# Mutating a minibinder against CysO-cysteine peptidase

The target is CysO-cysteine peptidase from Chloroflexota.

Target sequence: MGHLDPETEPLDLTVEGARRILAHVQAEWPLEACGLLGGIGRRVLAVYPTRNELASPVRYRVHPEDLIRVIQELERQGWELVGIYHSHPHGPPAPSATDVAEAYYPEAVYVIAAPVHGEWRLRAFRIASGAVREVPIRLVE

Starting binder sequence: SSAEAEAEIERLRAKKREILRMMSDVLAVSQDPDASDEERAEARAFLAELFPHIRRLDEERRRIRELRRRLQ

Co-folded model of the target and the binder:
Amino acid sequence: MGHLDPETEPLDLTVEGARRILAHVQAEWPLEACGLLGGIGRRVLAVYPTRNELASPVRYRVHPEDLIRVIQELERQGWELVGIYHSHPHGPPAPSATDVAEAYYPEAVYVIAAPVHGEWRLRAFRIASGAVREVPIRLVE
Amino acid sequence: SSAEAEAEIERLRAKKREILRMMSDVLAVSQDPDASDEERAEARAFLAELFPHIRRLDEERRRIRELRRRLQ
Repeated sequence: MGHLDPETEPLDLTVEGARRILAHVQAEWPLEACGLLGGIGRRVLAVYPTRNELASPVRYRVHPEDLIRVIQELERQGWELVGIYHSHPHGPPAPSATDVAEAYYPEAVYVIAAPVHGEWRLRAFRIASGAVREVPIRLVE
Repeated sequence: SSAEAEAEIERLRAKKREILRMMSDVLAVSQDPDASDEERAEARAFLAELFPHIRRLDEERRRIRELRRRLQ
């Protein structure tokens, strides 16, 4: 664990956290769902589903009220914004050019939920300086 | 020094909390159905200008933490 490249250090996500993300993205289909992941380092301690201000099947924007509320909660907890998730209801299971251009939180892990062969899959990415690198997701109990 | 870095991190935290409180007030104006279209648009524009400030504070705190780690 301590020998991993920090750039590729896994995102630790609980089975319950993953289930919560997937339930949210399925409930919003065919619209893009989005939300925030709070915690410490690469360990997700809470999943915060948010509204998509755009109500769109092809774009997302975390609703400003939800974004402000979650950031305030993270500050109160002493936590960080570990990640940001959204769904691609029609694929692809990777960041779009818009996702790359609007990745304003380079230290956060961007999690994409998308259907692959009829099943929702989660994939995680670091997006910084226009570069995209996939990050392993480690499901923990 | 590590003490100086921690003091600066705390100052930035306090400033972030102040800006977040202001953002909540501005957001309320941007969503007020009794406000004019112009007032809501101005509030939205102001709010959009404040998010980069929050991100810049977070980046600065991260930079100071990195420096603190190297001093240890």

Every structure and outcome here is a computed prediction, and no binding has been measured.

## Trial 1: R21K

Q: The template, meaning the best design so far, is at first the starting binder. Its R21, on helix 1, only grazes target Q72. Determine whether predicted binding rises after the mutation R21K.

A: No, it stays about flat, and the template is unchanged. K21 grazes Q72 too, and binder R55 gains a hydrogen bond to the backbone of target Y104. Exchanging two long, positive side chains at the rim of the interface probably disturbs little.

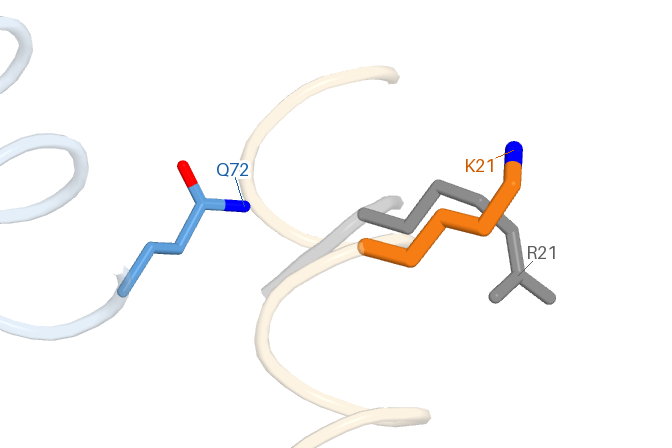
R21K beside target Q72, with the old side chain in gray, the new one in orange and the target residue in blue. Each close-up shows one of several predicted models, with close polar atoms joined by dashes; the discussion ignores those that don't recur across predictions.

## Trial 2: K16W

Q: Binder K16, on helix 1, lies against target E75 and forms a salt bridge with it. Is it true, as my colleague thinks, that K16W is predicted to bind more poorly than the template?

A: Yes, predicted binding is far weaker, so K16 stays. The mutant cannot be placed reliably on the target. Tryptophan is bulky and has no charge to pair with E75, and either feature could contribute.

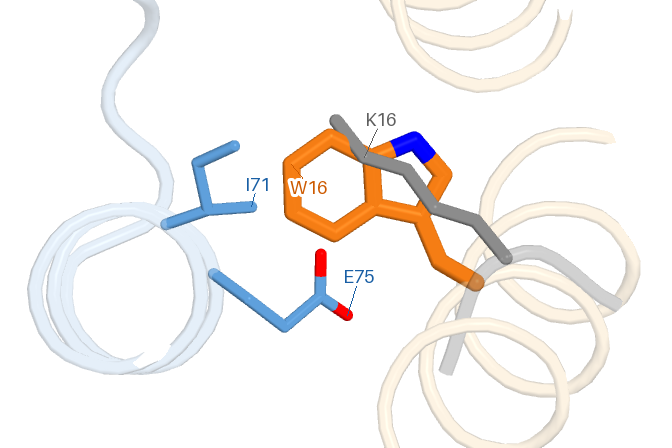
K16W with target I71 and E75.

## Trial 3: K16R

Q: K16R puts another positive residue in place of the lysine that pairs with target E75. Give a verdict on predicted binding: tighter, looser or the same?

A: Much looser, and the template keeps K16. Again the bound arrangement is uncertain. Positive charge alone is apparently not enough: the site may favor lysine's slim chain and small tip over arginine's broad guanidinium group.

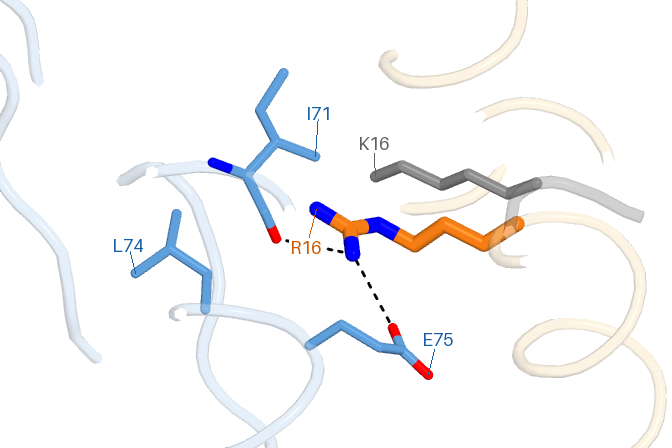
K16R with target I71, L74 and E75.

## Trial 4: D34S

Q: Binder D34 sits in the loop between the helices and makes no lasting contact with the target. Determine whether modelled binding rises after D34S.

A: No, it holds roughly level, and the mutation is not kept. Serine does not engage the target either, so the negative charge here seems to matter little to the interface.

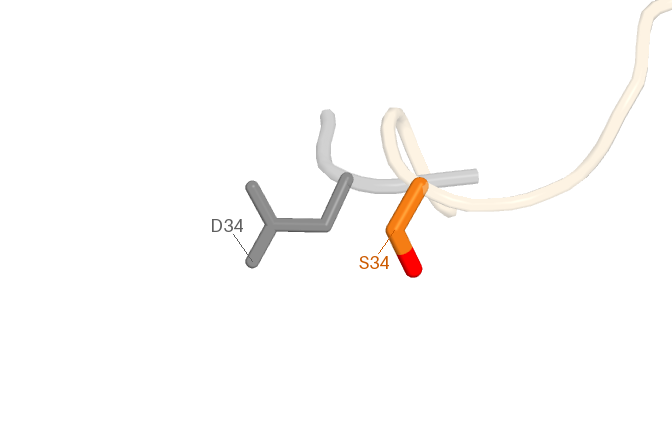
D34S, with no target residue near enough to show.

## Trial 5: F51Y

Q: Binder F51, on helix 2, rests against target L67 and I68. My colleague expects F51Y to bind more poorly than the template. Does the prediction agree?

A: Yes, computed binding is much poorer, and F51 remains. No dependable complex emerges. Tyrosine adds only a hydroxyl, but among these nonpolar side chains that group may lack both room and a hydrogen-bond partner.

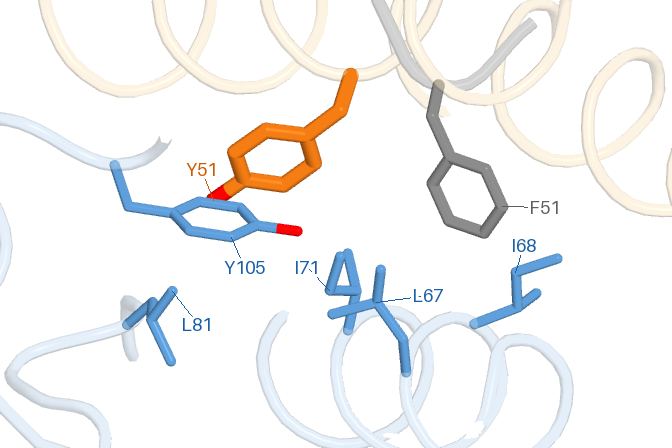
F51Y among target L67, I68, I71, L81 and Y105.

## Trial 6: F51I

Q: F51I replaces the ring lying on target L67 and I68 with a branched, nonpolar side chain. What is your verdict: tighter, looser or the same predicted binding?

A: Looser, though the drop is smaller than with tyrosine, and the template stands. The mutant's position on the target is unresolved. Together, the two mutations suggest that this site needs phenylalanine's reach and flat shape as well as its nonpolar character.

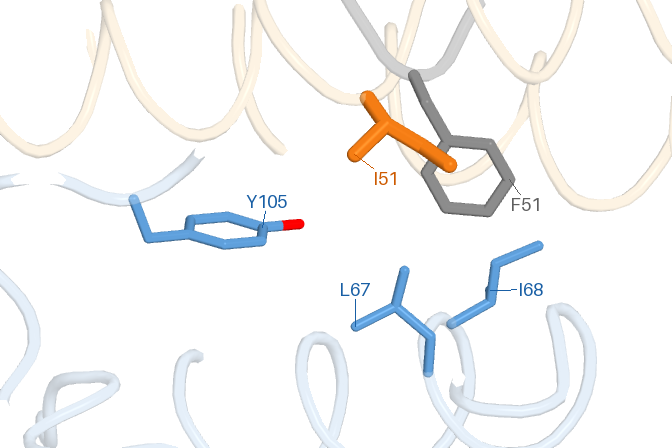
F51I with target L67, I68 and Y105.

## Trial 7: L20Q

Q: Binder L20, on helix 1, nestles against target I71 and Q72. Determine whether computed binding rises after L20Q.

A: No, it falls sharply, so L20 is retained. There is no trustworthy placement from which to read new contacts. Glutamine's polar amide is probably a poor substitute for leucine against I71, since taking an amide out of water costs energy unless new hydrogen bonds form.

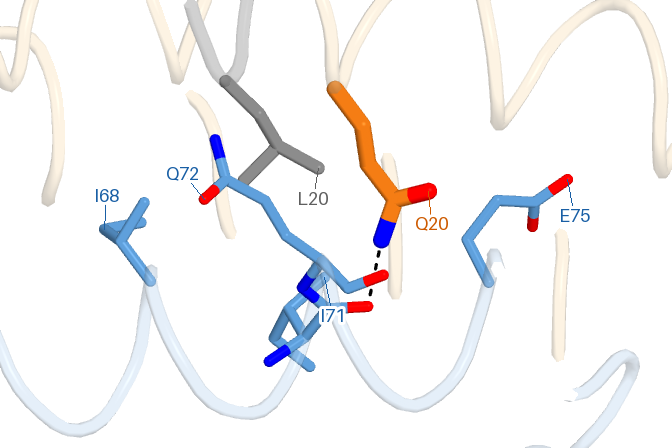
L20Q with target I68, I71, Q72 and E75.

## Trial 8: K15E

Q: Binder K15, on helix 1, has no consistent contact with the target. My colleague thinks K15E has poorer predicted binding than the template. What is your opinion?

A: No, it is predicted to bind more strongly, and K15E enters the template. E15 has no consistent target partner either, so contacts do not explain the gain. One possibility is that glutamate eases repulsion in a stretch of helix crowded with positive charge, including binder R13, K16 and R17.

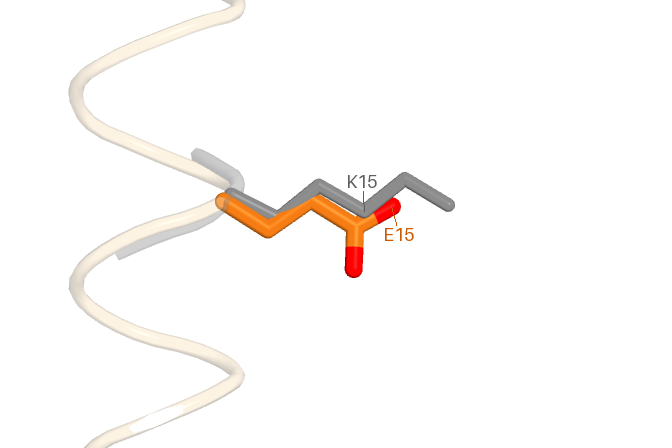
K15E, with no target residue close enough to draw.

## Trial 9: R62Y

Q: In the template, now carrying K15E, R62 on helix 2 leans on target loop residue E107. Give a verdict on R62Y: is modelled binding tighter, looser or the same?

A: Far looser, and R62 stays. Y62 lies against target P106 and E107 and forms a hydrogen bond to target E7, while binder R55 loses its contact with target Y105. That loss, or the removal of a positive charge beside E107, may outweigh the new contacts.

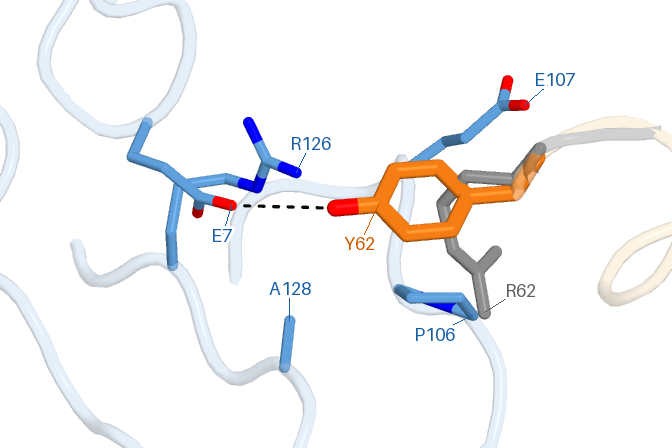
R62Y with target E7, P106, E107, R126 and A128, the old binder overlaid on the new pose.

## Trial 10: E38G

Q: Binder E38 lies early in helix 2 and does not engage the target in any steady way. Determine whether predicted binding rises after E38G.

A: No, it is essentially flat, and the template keeps E38. Glycine picks up no lasting contact. It often destabilizes helices, but may be tolerated here because the position is near a helix end and outside the interface.

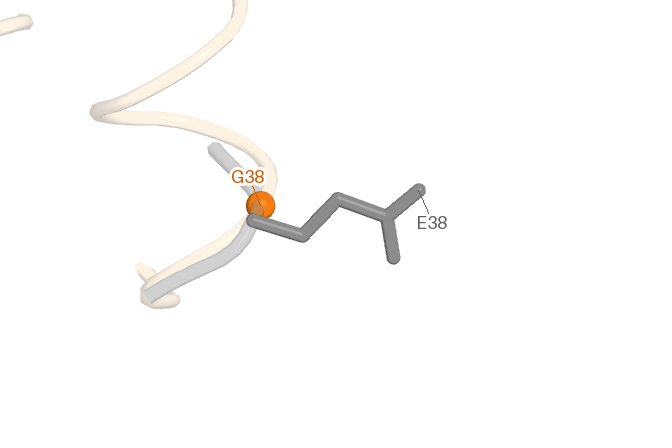
E38G, with no target residue within drawing range.

## Trial 11: I54V

Q: Binder I54, on helix 2, just brushes target I71. Is it true, as my colleague suspects, that I54V is modelled to bind more poorly than the template?

A: No, predicted binding is comparable, and the template stays as it is. Valine, one carbon smaller, loses the light touch on I71, which suggests that this contact contributes little.

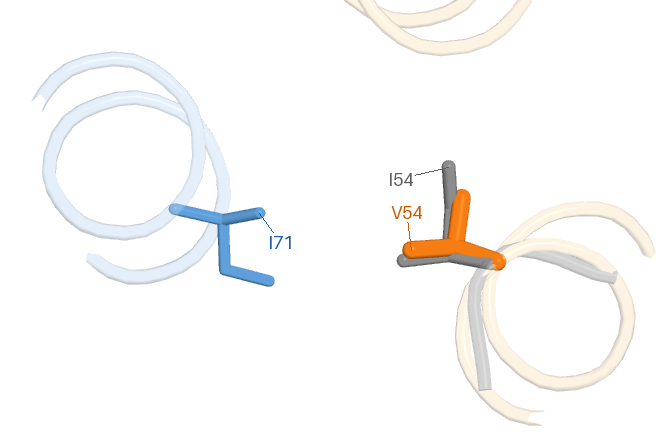
I54V beside target I71.

## Trial 12: R55V

Q: Binder R55, on helix 2, lies along target loop residues Y104 and Y105 and donates a hydrogen bond to the Y104 backbone. Your verdict on R55V: tighter, looser or the same computed binding?

A: About the same, so the mutation is not carried forward. V55 keeps only the contact with Y105. Elsewhere, binder F51 no longer packs against target I68, while binder R62 and R65 gain salt bridges to target E80. These gains may offset the losses, or the Y104 hydrogen bond may be worth little.

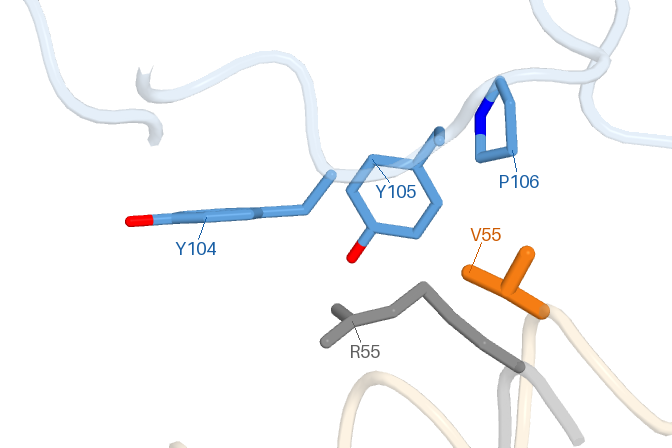
R55V with target Y104, Y105 and P106.

## Trial 13: P52A

Q: Binder P52 sits within helix 2 and has no persistent target contact. Determine whether modelled binding rises after P52A.

A: Yes, it rises, and P52A joins K15E in the template. Alanine has no persistent target contact either, so the benefit is presumably indirect. Proline lacks the backbone NH used in helical hydrogen bonds, whereas alanine favors helices. A more regular helix may present the neighboring binder F51 better.

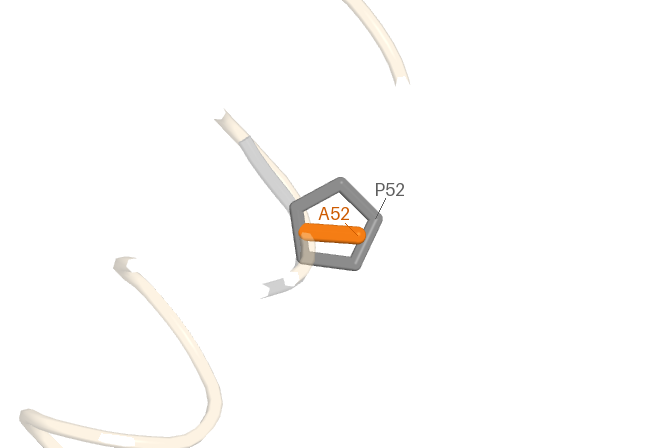
P52A, with no target residue near enough to appear.

## Trial 14: S24L

Q: In the template, S24 on helix 1 makes only glancing contact with target I68 and Q72. My colleague expects S24L to bind more poorly. Is that what is predicted?

A: No, computed binding is stronger, and the template becomes K15E/S24L/P52A. L24 settles against target I68, although binder F51 gives up a contact with target I71. Leucine probably covers the nonpolar I68 better than a small, polar serine can, and it is also more at home in a helix.

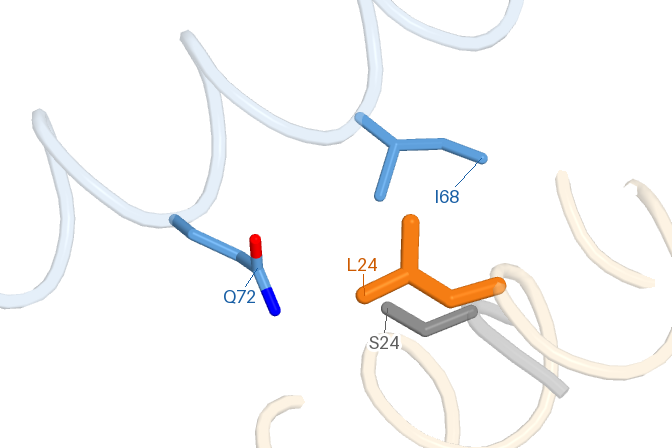
S24L with target I68 and Q72.

## Trial 15: F51I

Q: In this updated template, F51 presses against target P64, L67 and I68. Give a verdict on F51I in this setting: tighter, looser or the same predicted binding?

A: Much looser, and F51 is kept. I51 only skims target L67 and Y105. As in trial 6, isoleucine seems too short to fill the space that the ring occupies, and the mutations adopted since then do not compensate.

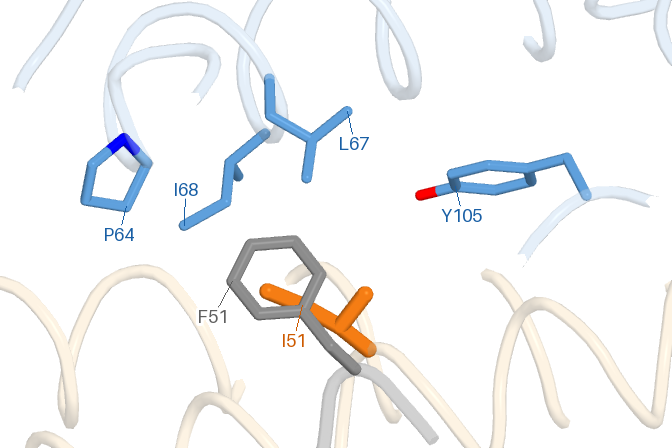
F51I with target P64, L67, I68 and Y105.

## Trial 16: L20F

Q: Binder L20 still sits against target I71 and Q72. Determine whether computed binding rises after L20F, which brings in an aromatic ring.

A: No, it falls steeply, and the template keeps L20. The mutant has no reliable bound position. Since polar glutamine and bulky phenylalanine both fare badly, the site probably needs a nonpolar side chain of leucine's size and shape.

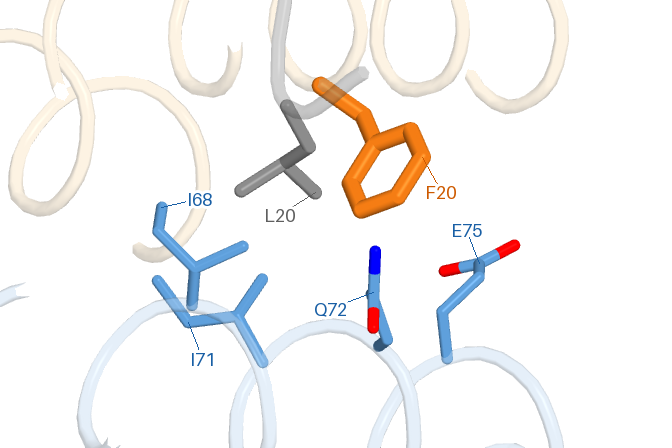
L20F with target I68, I71, Q72 and E75.

## Trial 17: K16P

Q: Binder K16 still lies against target E75 and makes its salt bridge. Is it true, as my colleague believes, that K16P is predicted to bind more poorly than the template?

A: Yes, modelled binding is far poorer, and K16 stays. P16 holds no stable contact with the target, and the binder docks differently. Proline removes the salt bridge and may also distort helix 1. All three replacements point to a specific preference for lysine here.

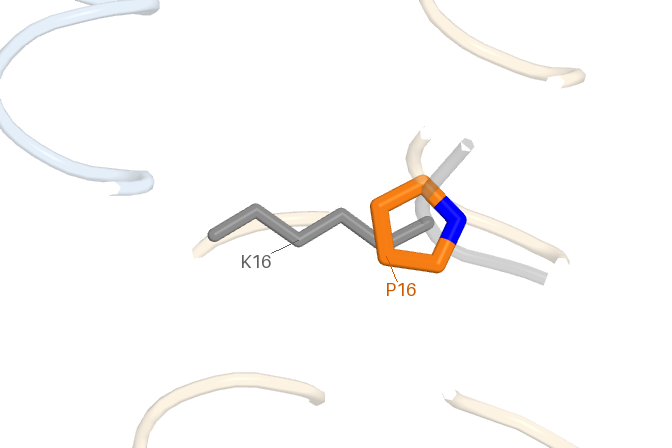
K16P, with the old binder overlaid on the new pose and no target residue close enough to draw.

## What this target wants from a binder

The best design overall is K15E/S24L/P52A. It is predicted to bind far better than the starting binder, and its interface is modelled with confidence.

Final binder sequence: SSAEAEAEIERLRAEKREILRMMLDVLAVSQDPDASDEERAEARAFLAELFAHIRRLDEERRRIRELRRRLQ

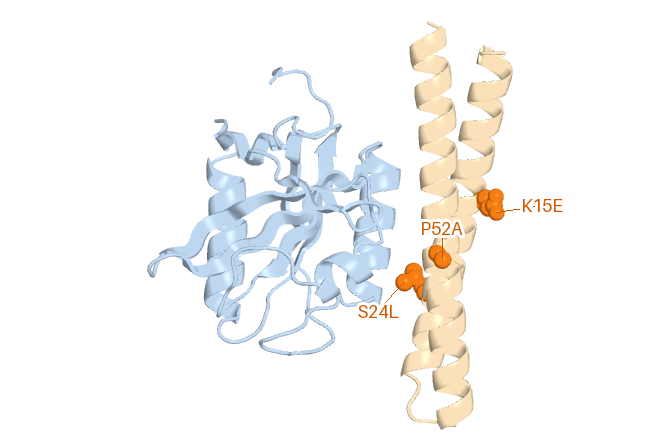
The whole final complex, with the target in pale blue, the binder in pale orange and the side chains changed by K15E/S24L/P52A as orange spheres.

The predictions favor well-fitted nonpolar side chains against the target's helical surface at P64, L67, I68 and I71. Binder L20, M23, L24, L27 and F51 supply them, although M23 and L27 are untested. Leucine outperforms serine at position 24. Position 20 prefers leucine to glutamine or phenylalanine, and position 51 prefers phenylalanine to tyrosine or isoleucine.

Around this patch, the predictions favor positive side chains facing the target's glutamates. Binder K16 and the untested R61 form salt bridges with target E75, though binder D58 puts a like charge close to that glutamate. Binder R62 lies against target E107. Binder position 55, beside target Y104 and Y105, is more forgiving and accepts valine as well as arginine.

Away from the contacts, the predictions favor glutamate at binder position 15 and alanine at 52, possibly because they steady the helices. They argue against adding polarity or changing shape at 20 and 51, placing tyrosine at 62, and replacing K16, even with arginine.